# Reading a minibinder interface, edit by edit

Our target is NADH dehydrogenase subunit E from Rhodobacterales, possibly just one domain of it.

Target sequence: MKKIAFACAALGMTAACVMPPKDVTQQDLEQFDAAVASIGCDLVGESDYLPVELQTGLTREKLLEVASYKVSTDEAVSLENGGVRLVTGVCTPKEV

Starting binder: SVSSSESAEIIEELKEEFAKIARAALKLKRKYKENGGKVDEEDIEDIKRALRRLNRKIADAYEAGADEKKLDNIKINLEFISKTLDKLQ

Co-folded model of the target and the binder:
């Protein structure tokens, strides 16, 4: 039982081990959330990716890595059409 | 007043046109950064012309009763593109 090891970095088996994508700042993550909220919380197709790229300055590759990271941290959920839906901040679902 | 499927079709058409404009703006912003703050004025004007055309279509969609929340989202992002272009000049 060696829970002190940086297993996430070495094995990649945990939920991304709380590590954001390489070269992505906290400001980038916040801008990602704001950008995705501005388009309606769903990141599905080209018309969704482009405004997020414009607002954040992230490349398409980094944007997709952030989306995967948000799914792994339960800040977003995968959609059946292959996209993701942000579920935090203003995008938080209203549930009882 | 339009049905939810009619609104969705209107919104998807607007989003496709928006995507073309946004793609052009991204390319221009990249060129601006690569060329030390220089972009072709004609490229800026082409995008501005497309923005004006899409804004008119968005106004028509509001009057047709398409989903106002989704139209608001597109409009906010068009305004962001316009501000981005102003910084390239």
């Amino acid at each position: 039982m060696k829970k002190i090891a940086f297993a996430c970095a070495a094995l990649g088996m945990t939920a991304a081990c709380v590590m954001p994508p390489k070269d992505v700042t906290q400001q980038d993550l916040e801008q990602f959330d704001a950008a995705v909220a501005s388009i309606g919380c769903d990141l599905v197709g080209e018309s969704d990716y482009l405004p997020v790229e414009l607002q954040t300055g992230l490349t398409r590759e980094k944007l997709l890595e952030v989306a995967s990271y948000k799914v792994s941290t339960d800040e977003a959920v995968s959609l059946e059409n292959g996209g993701v839906r942000l579920v935090t901040g203003v995008c938080t679902p209203k549930e009882v | 007043s339009v049905s939810s499927s009619e609104s969705a079709e209107i919104i998807e058409e607007l989003k496709e046109e928006f995507a073309k404009i946004a793609r052009a703006a991204l390319k221009l912003k990249r060129k601006y950064k690569e060329n030390g703050g220089k972009v072709d004025e004609e490229d800026i004007e082409d995008i501005k012309r497309a923005l004006r055309r899409l804004n008119r279509k968005i106004a028509d969609a509001y009057e047709a009763g398409a989903d106002e929340k989704k139209l608001d989202n597109i409009k906010i992002n068009l305004e962001f593109i316009s501000k981005t272009l102003d910084k390239l000049q």

Every structure and binding outcome here was predicted by computer, and none was measured.

## 1. Mutant A22N, F80D

After A22N and F80D, the binder showed a large loss in predicted affinity relative to the parent sequence, our name for the best design so far.

Ala22, on the binder's first helix, had rested against target Leu50, and Phe80, on its third helix, against target Leu54 and Gln55. The mutant could not be docked with confidence. Polar groups pay to shed water when buried against leucines, so either edit could have been responsible. We kept neither.

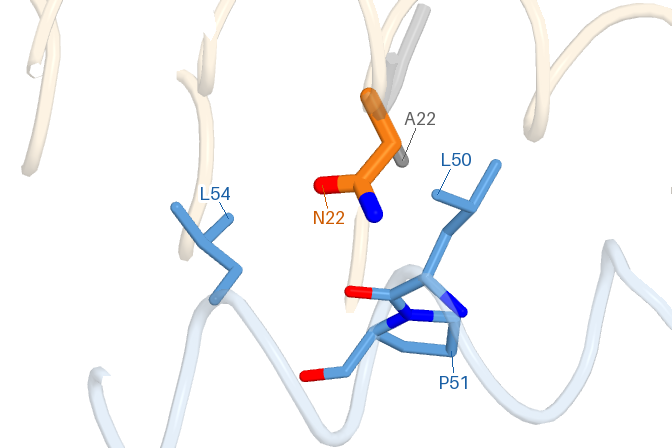
A22N is shown near target Leu50, Pro51 and Leu54, with the old side chain gray, the new one orange and target residues blue. Throughout, dashed lines are the polar contacts of just the one model drawn; the discussion ignores those that don't recur across predictions.

## 2. Mutant E79D, F80Y

The predicted binding verdict on E79D with F80Y: improved.

Both edits sat on the third helix. Position 79 had no stable contact as glutamate or aspartate, while Tyr80 lay against target Leu54 and Gln55, just as phenylalanine had. Tyrosine keeps the aromatic ring and adds a hydroxyl, which may suit a partly polar spot. Still, the unchanged contacts did not explain the gain, and we cannot assign it to one edit. Both entered the parent sequence.

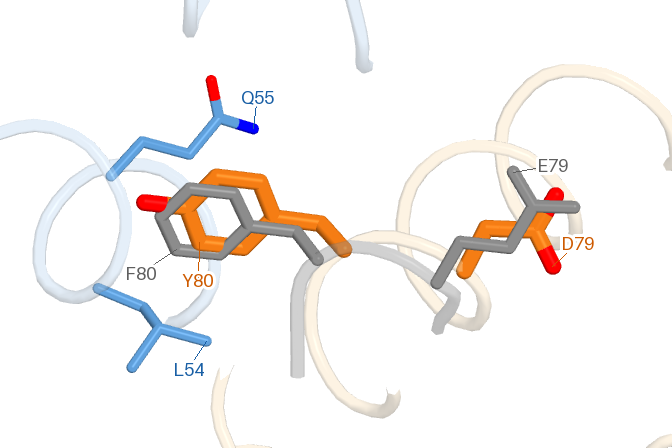
F80Y and E79D are shown with target Leu54 and Gln55.

## 3. Mutant F18N, K29A

For F18N with K29A, the predicted result was a large loss of binding relative to the parent sequence.

On the first helix, Phe18 had covered target Pro51, and Lys29 had hydrogen-bonded to the backbone of target Leu54. Asparagine offers far less nonpolar surface than a ring, and alanine's side chain cannot donate a hydrogen bond. No reliable bound arrangement emerged, perhaps because both supports went at once. The parent stood.

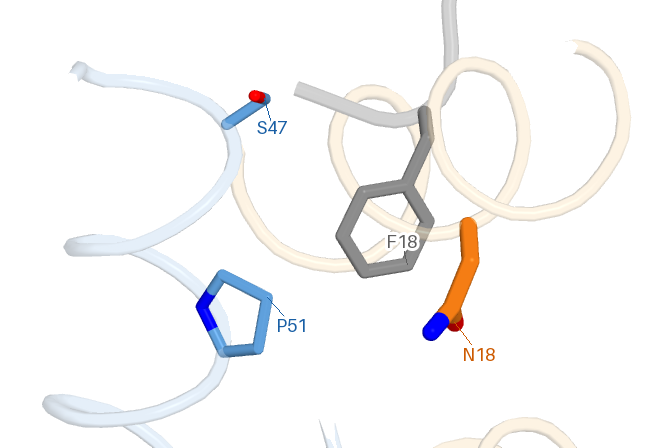
F18N is shown beside target Ser47 and Pro51.

## 4. Mutant K15Y, A19H

Built from the parent sequence, the K15Y and A19H mutant was predicted to be much the weaker binder.

Lys15 and Ala19, a turn apart on the first helix, had both touched target Ser47. Now each position carried a ring, and the prediction gave no trustworthy complex. Crowding around that serine was a plausible cause, though either ring might have done it. We dropped both edits.

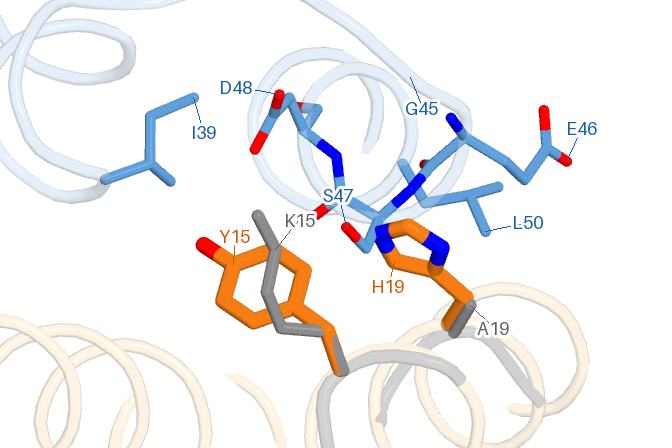
A19H and K15Y are laid onto the earlier design's pose, near target Ile39, Gly45, Glu46, Ser47, Asp48 and Leu50.

## 5. Mutant A19V

Given A19V, predicted binding to the target rose.

Here we had a single edit to interpret. Ala19 had reached only target Ser47, whereas valine kept that contact and also met Glu46 and Leu50. Its extra methyl groups probably filled spare room, adding nonpolar contact while staying close to the binder's backbone. Val19 joined the parent sequence.

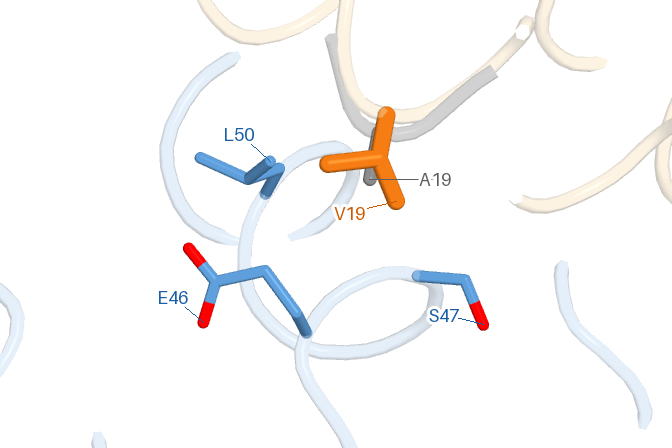
A19V is shown against target Glu46, Ser47 and Leu50.

## 6. Mutant K15R, F18E

With K15R and F18E, predicted binding went down sharply.

Lys15 had leaned on target Ser47, and Arg15 formed a hydrogen bond to it and a salt bridge with target Asp48. But where Phe18 had covered target Ser47 and Pro51, Glu18 only grazed them. Binder Val19 also lost target Leu50, and binder Asn77 lost its hydrogen bond to the backbone of target Ser38.

New polar bonds apparently could not make up for the lost packing, although arginine was never tested alone. The parent was retained.

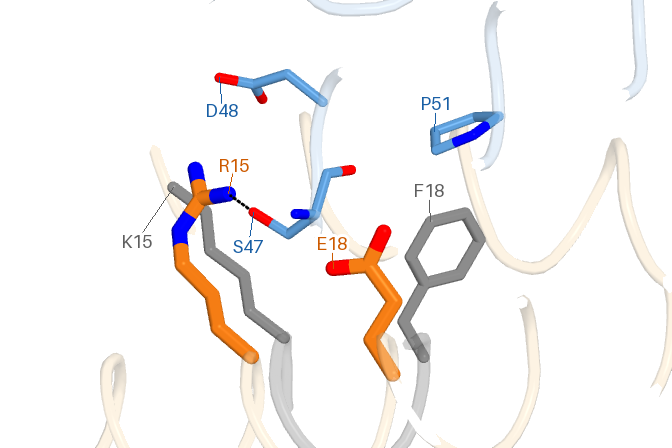
K15R and F18E are shown with target Ser47, Asp48 and Pro51.

## 7. Mutant F18I, N73V

After F18I and N73V, the binder showed a large loss in computed affinity relative to the parent sequence.

Phe18 had lain on target Ser47 and Pro51, and Asn73, on the third helix, against target Ser38 and Ile39. The mutant's placement was too uncertain to read contacts from. Isoleucine is hydrophobic but has no flat face to lay on a proline, so shape may have mattered at position 18. We cannot separate that from the valine's effect, and neither edit stayed.

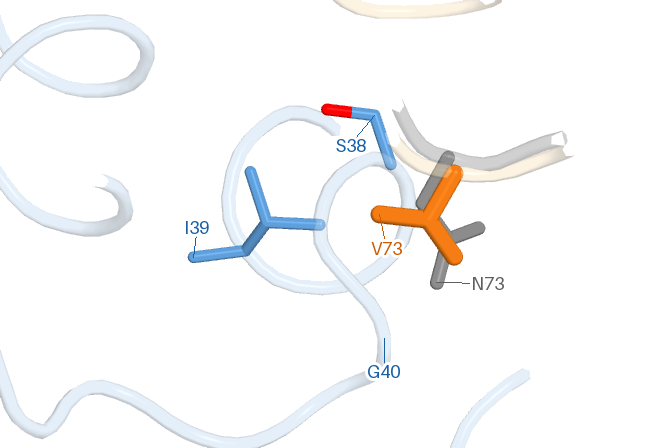
N73V is laid onto the earlier design's pose, beside target Ser38, Ile39 and Gly40.

## 8. Mutant N73I, N77Q

The computed binding verdict on N73I with N77Q: improved.

Asn73 had touched target Ser38 and Ile39, while Ile73 met only Ile39, a natural hydrophobic partner. One turn along, Gln77 preserved what asparagine had done: hydrogen bonds to target Gln55 and to both the side chain and backbone of Ser38, plus packing against Pro51. Being a carbon longer, it also reached Ile39.

Better coverage of Ile39 may explain the gain, which came even though binder Arg30 lost a salt bridge with target Glu53. The edits share the credit, and both went into the parent sequence.

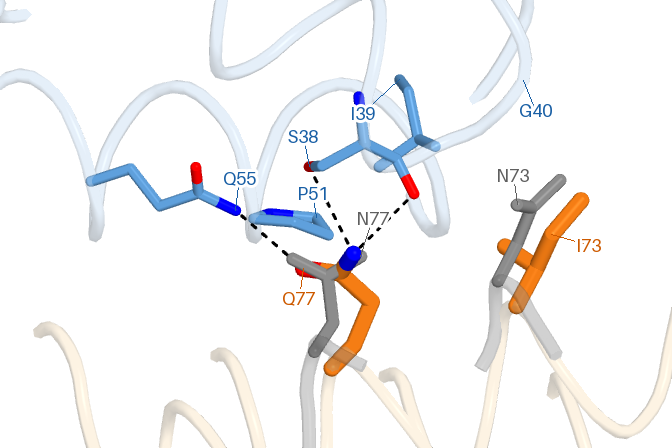
N77Q and N73I are shown among target Ser38, Ile39, Gly40, Pro51 and Gln55.

## 9. Mutant L26I

For L26I, the modelled result was a loss of binding relative to the parent sequence.

Leu26, on the first helix, had nestled against target Glu53 and Leu54. Isoleucine kept Leu54 but traded Glu53 for Leu50, and binder Arg23 picked up packing against target Glu46. These side chains are isomers, so we might suspect shape: isoleucine branches nearer the backbone and may have fitted less well. Leucine stayed.

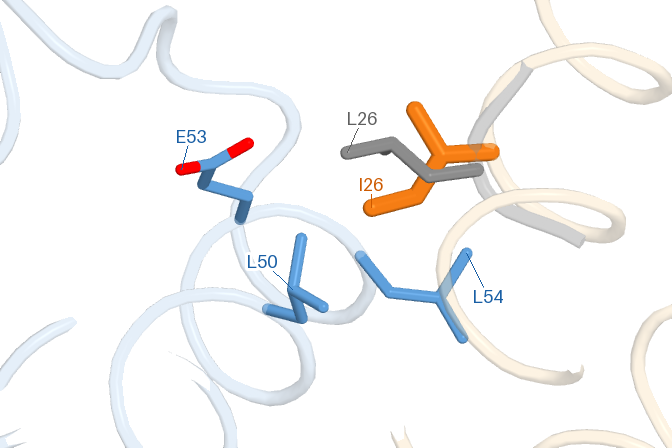
L26I is shown with target Leu50, Glu53 and Leu54.

## 10. Mutant R23V

The R23V mutant, built from the parent sequence, was the weaker binder in the prediction.

Arg23, on the first helix, had done double duty, lying against target Leu50 and forming a salt bridge with target Glu46. Valine kept only the leucine contact. Binder Arg30 regained its salt bridge with target Glu53, but that apparently did not compensate. The long, positive side chain seemed to suit this spot, and we kept it.

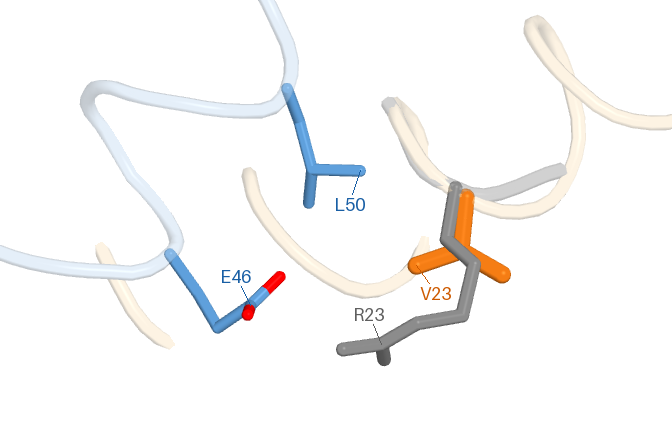
R23V is shown beside target Glu46 and Leu50.

## 11. Mutant A64L

Given A64L, predicted binding stayed about level.

Position 64 lay on the binder's second helix and made no lasting contact with the target as either residue. The added hydrophobic surface presumably had no partner there, and the edit was not carried forward.

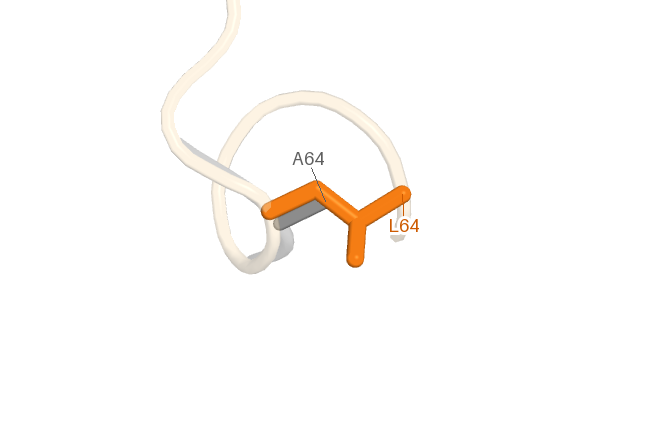
A64L is shown, with no target residue near enough to draw.

## 12. Mutant L26R, Y80H

With L26R and Y80H, expected binding went down a long way.

Where Leu26 had touched target Glu53 and Leu54, arginine lay along Leu50 and Leu54 and formed a salt bridge with Glu53. It also brought its positive charge close to target Arg60. His80 kept tyrosine's contact with target Gln55 and hydrogen-bonded to Ser38, but no longer covered Leu54.

The changes spread. Binder Ile73 left target Ile39, and binder Gln77 exchanged its hydrogen bonds with Ser38 for bonds to Asp48 and the Ser47 backbone. Binder Arg23 added packing on target Glu46. Charge repulsion and a displaced third helix could both have contributed, and the parent stood.

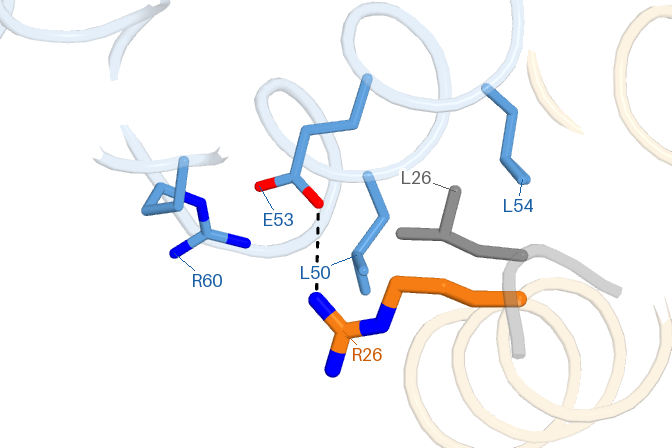
L26R is shown among target Leu50, Glu53, Leu54 and Arg60.

## 13. Mutant K27I, S82A

After K27I and S82A, the binder showed rough parity in predicted affinity with the parent sequence.

These positions sat on the first and third helices, right next to interface residues, yet neither engaged the target consistently before or after. Neighbors along a helix point in different directions, which probably explains the indifference. We kept neither edit.

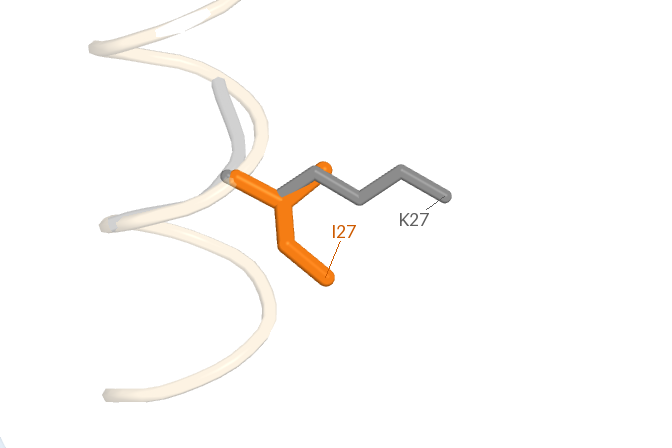
K27I is shown, with no target residue close enough to include.

## 14. Mutant K33E

The predicted binding verdict on K33E: essentially steady.

This edit reversed a charge on the first helix, but neither lysine nor glutamate held a contact with the target. The charge was probably too exposed to water to matter much. The parent kept Lys33.

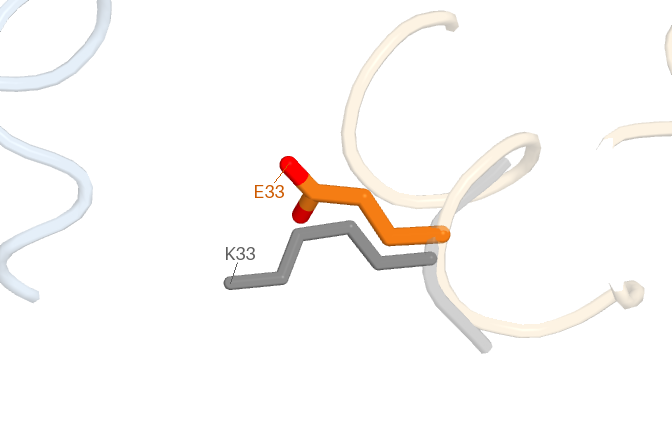
K33E is shown, with no target residue within drawing range.

## 15. Mutant V19L, A22Q

For V19L with A22Q, the computed result was a large loss of binding relative to the parent sequence.

Leu19 kept valine's contacts with target Glu46 and Ser47 but lost Leu50. Gln22 touched target Leu50, as alanine had, and also Pro51. Meanwhile, binder Lys15 and Phe18 came away from target Ser47, and the salt bridge from binder Arg23 to Glu46 broke. Farther along, binder Ala25 met target Leu54 and binder Arg30 paired with Glu53.

Losses at one end and gains at the other suggest that the longer side chains tilted the first helix. We cannot say which mattered more, and both were dropped.

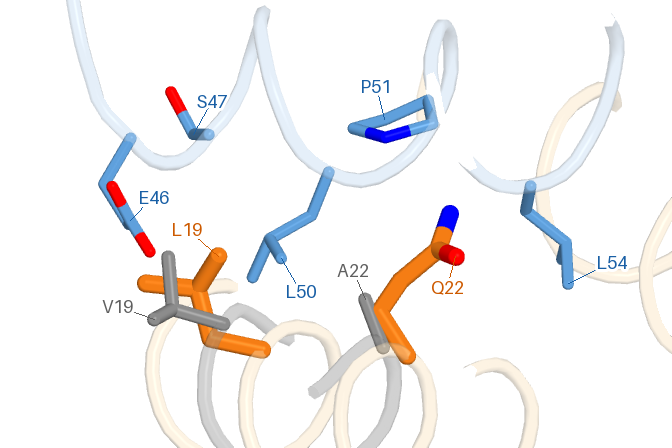
V19L and A22Q are shown with target Glu46, Ser47, Leu50, Pro51 and Leu54.

## 16. Mutant F18W, L26Y

Built from the parent sequence, the F18W and L26Y mutant was modelled as by far the weaker binder.

Phe18 had fitted against target Ser47 and Pro51, and Leu26 against Glu53 and Leu54. With both enlarged, no dependable complex was found. Either ring may have been too bulky, and at position 18 aromatic character did not rescue this pairing. The parent was unchanged.

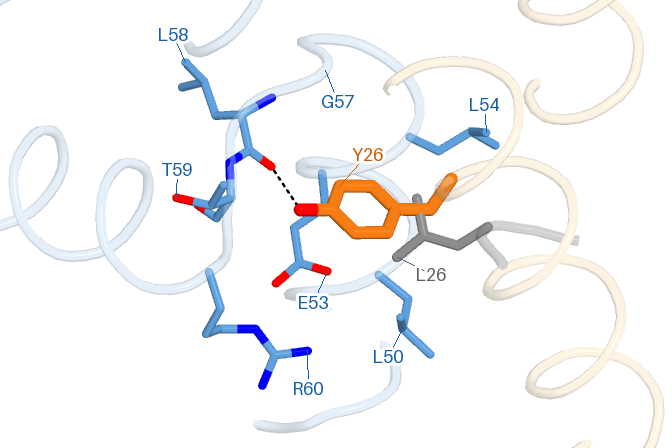
L26Y is shown near target Leu50, Glu53, Leu54, Gly57, Leu58, Thr59 and Arg60.

## 17. Mutant K69I

Given K69I, expected binding held roughly level.

Position 69 lay on the third helix, one turn before Ile73, and neither lysine nor isoleucine made a persistent contact. It seemed to fall outside the interface, so the lysine stayed.

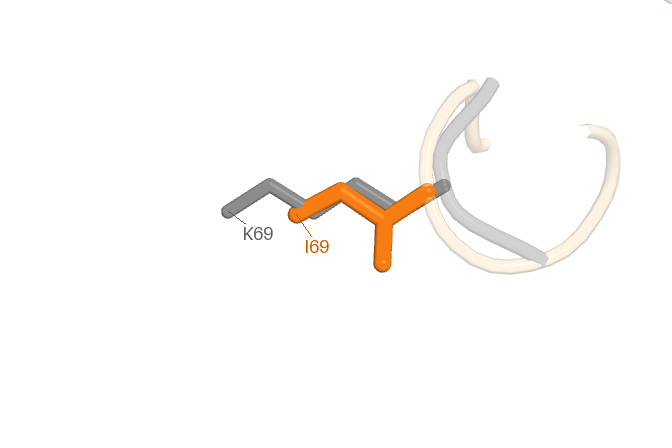
K69I is shown, with no target residue near enough to appear.

## 18. Mutant V19H

With V19H, predicted binding went down steeply.

Histidine kept valine's contacts with target Glu46, Ser47 and Leu50, and added hydrogen bonds to the side chain and backbone of Ser47. Yet binder Lys15 and Phe18 both lost touch with that serine. The ring probably made room for itself at its neighbors' expense, which fits the other mutants with something larger than valine here. We kept Val19.

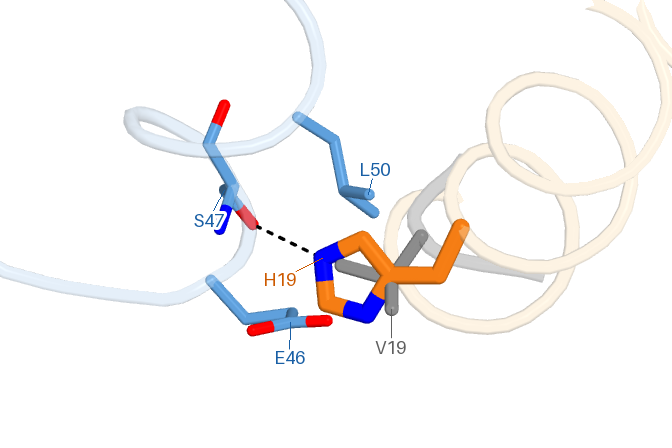
V19H is shown against target Glu46, Ser47 and Leu50.

## 19. Mutant L88M

After L88M, the binder showed near parity in modelled affinity with the parent sequence.

Position 88, at the end of the third helix, had no regular contact with the target as leucine or methionine. This conservative edit was not carried forward.

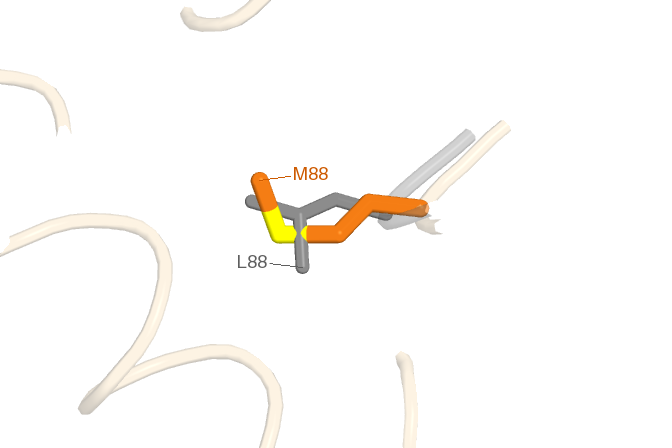
L88M is shown, with no target residue close enough to draw.

## What the predictions favor

The best design was mutant 8, carrying A19V, N73I, N77Q, E79D and F80Y. Its interface was modelled with confidence, and it was predicted to bind far better than the starting binder.

Final binder: SVSSSESAEIIEELKEEFVKIARAALKLKRKYKENGGKVDEEDIEDIKRALRRLNRKIADAYEAGADEKKLDIIKIQLDYISKTLDKLQ

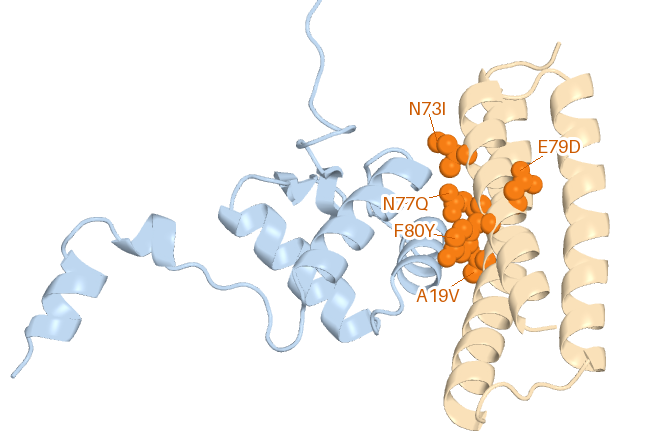
The whole final complex is shown with the target pale blue, the binder pale orange and side chains that differ from the start as orange spheres.

The binder's first and third helices carried the interface, around target Leu50, Pro51 and Leu54. On the first helix, the predictions favored compact valine at 19, a long positive arginine at 23 for target Glu46, and leucine over isoleucine at 26, each supported by a single edit. Paired edits also pointed, less firmly, to phenylalanine at 18 and small alanine at 22. Around these, binder Lys15 touched target Ser47, while binder Lys29 and Arg30 hydrogen-bonded to the backbones of target Leu54 and Leu58.

On the third helix, the favored combination was hydrophobic isoleucine at 73 against target Ile39, glutamine at 77 bonding to Ser38 and Gln55, and aromatic tyrosine at 80 over Leu54 and Gln55. Binder Ile81 also covered Leu54.

The predictions argued against side chains larger than valine at 19 or alanine at 22, against trading the rings at 18 and 80 for small polar groups, and possibly against a positive charge near target Arg60. Edits away from the interface did little on their own, and a new hydrogen bond or salt bridge was a poor bargain when it came with a loss of packing around it.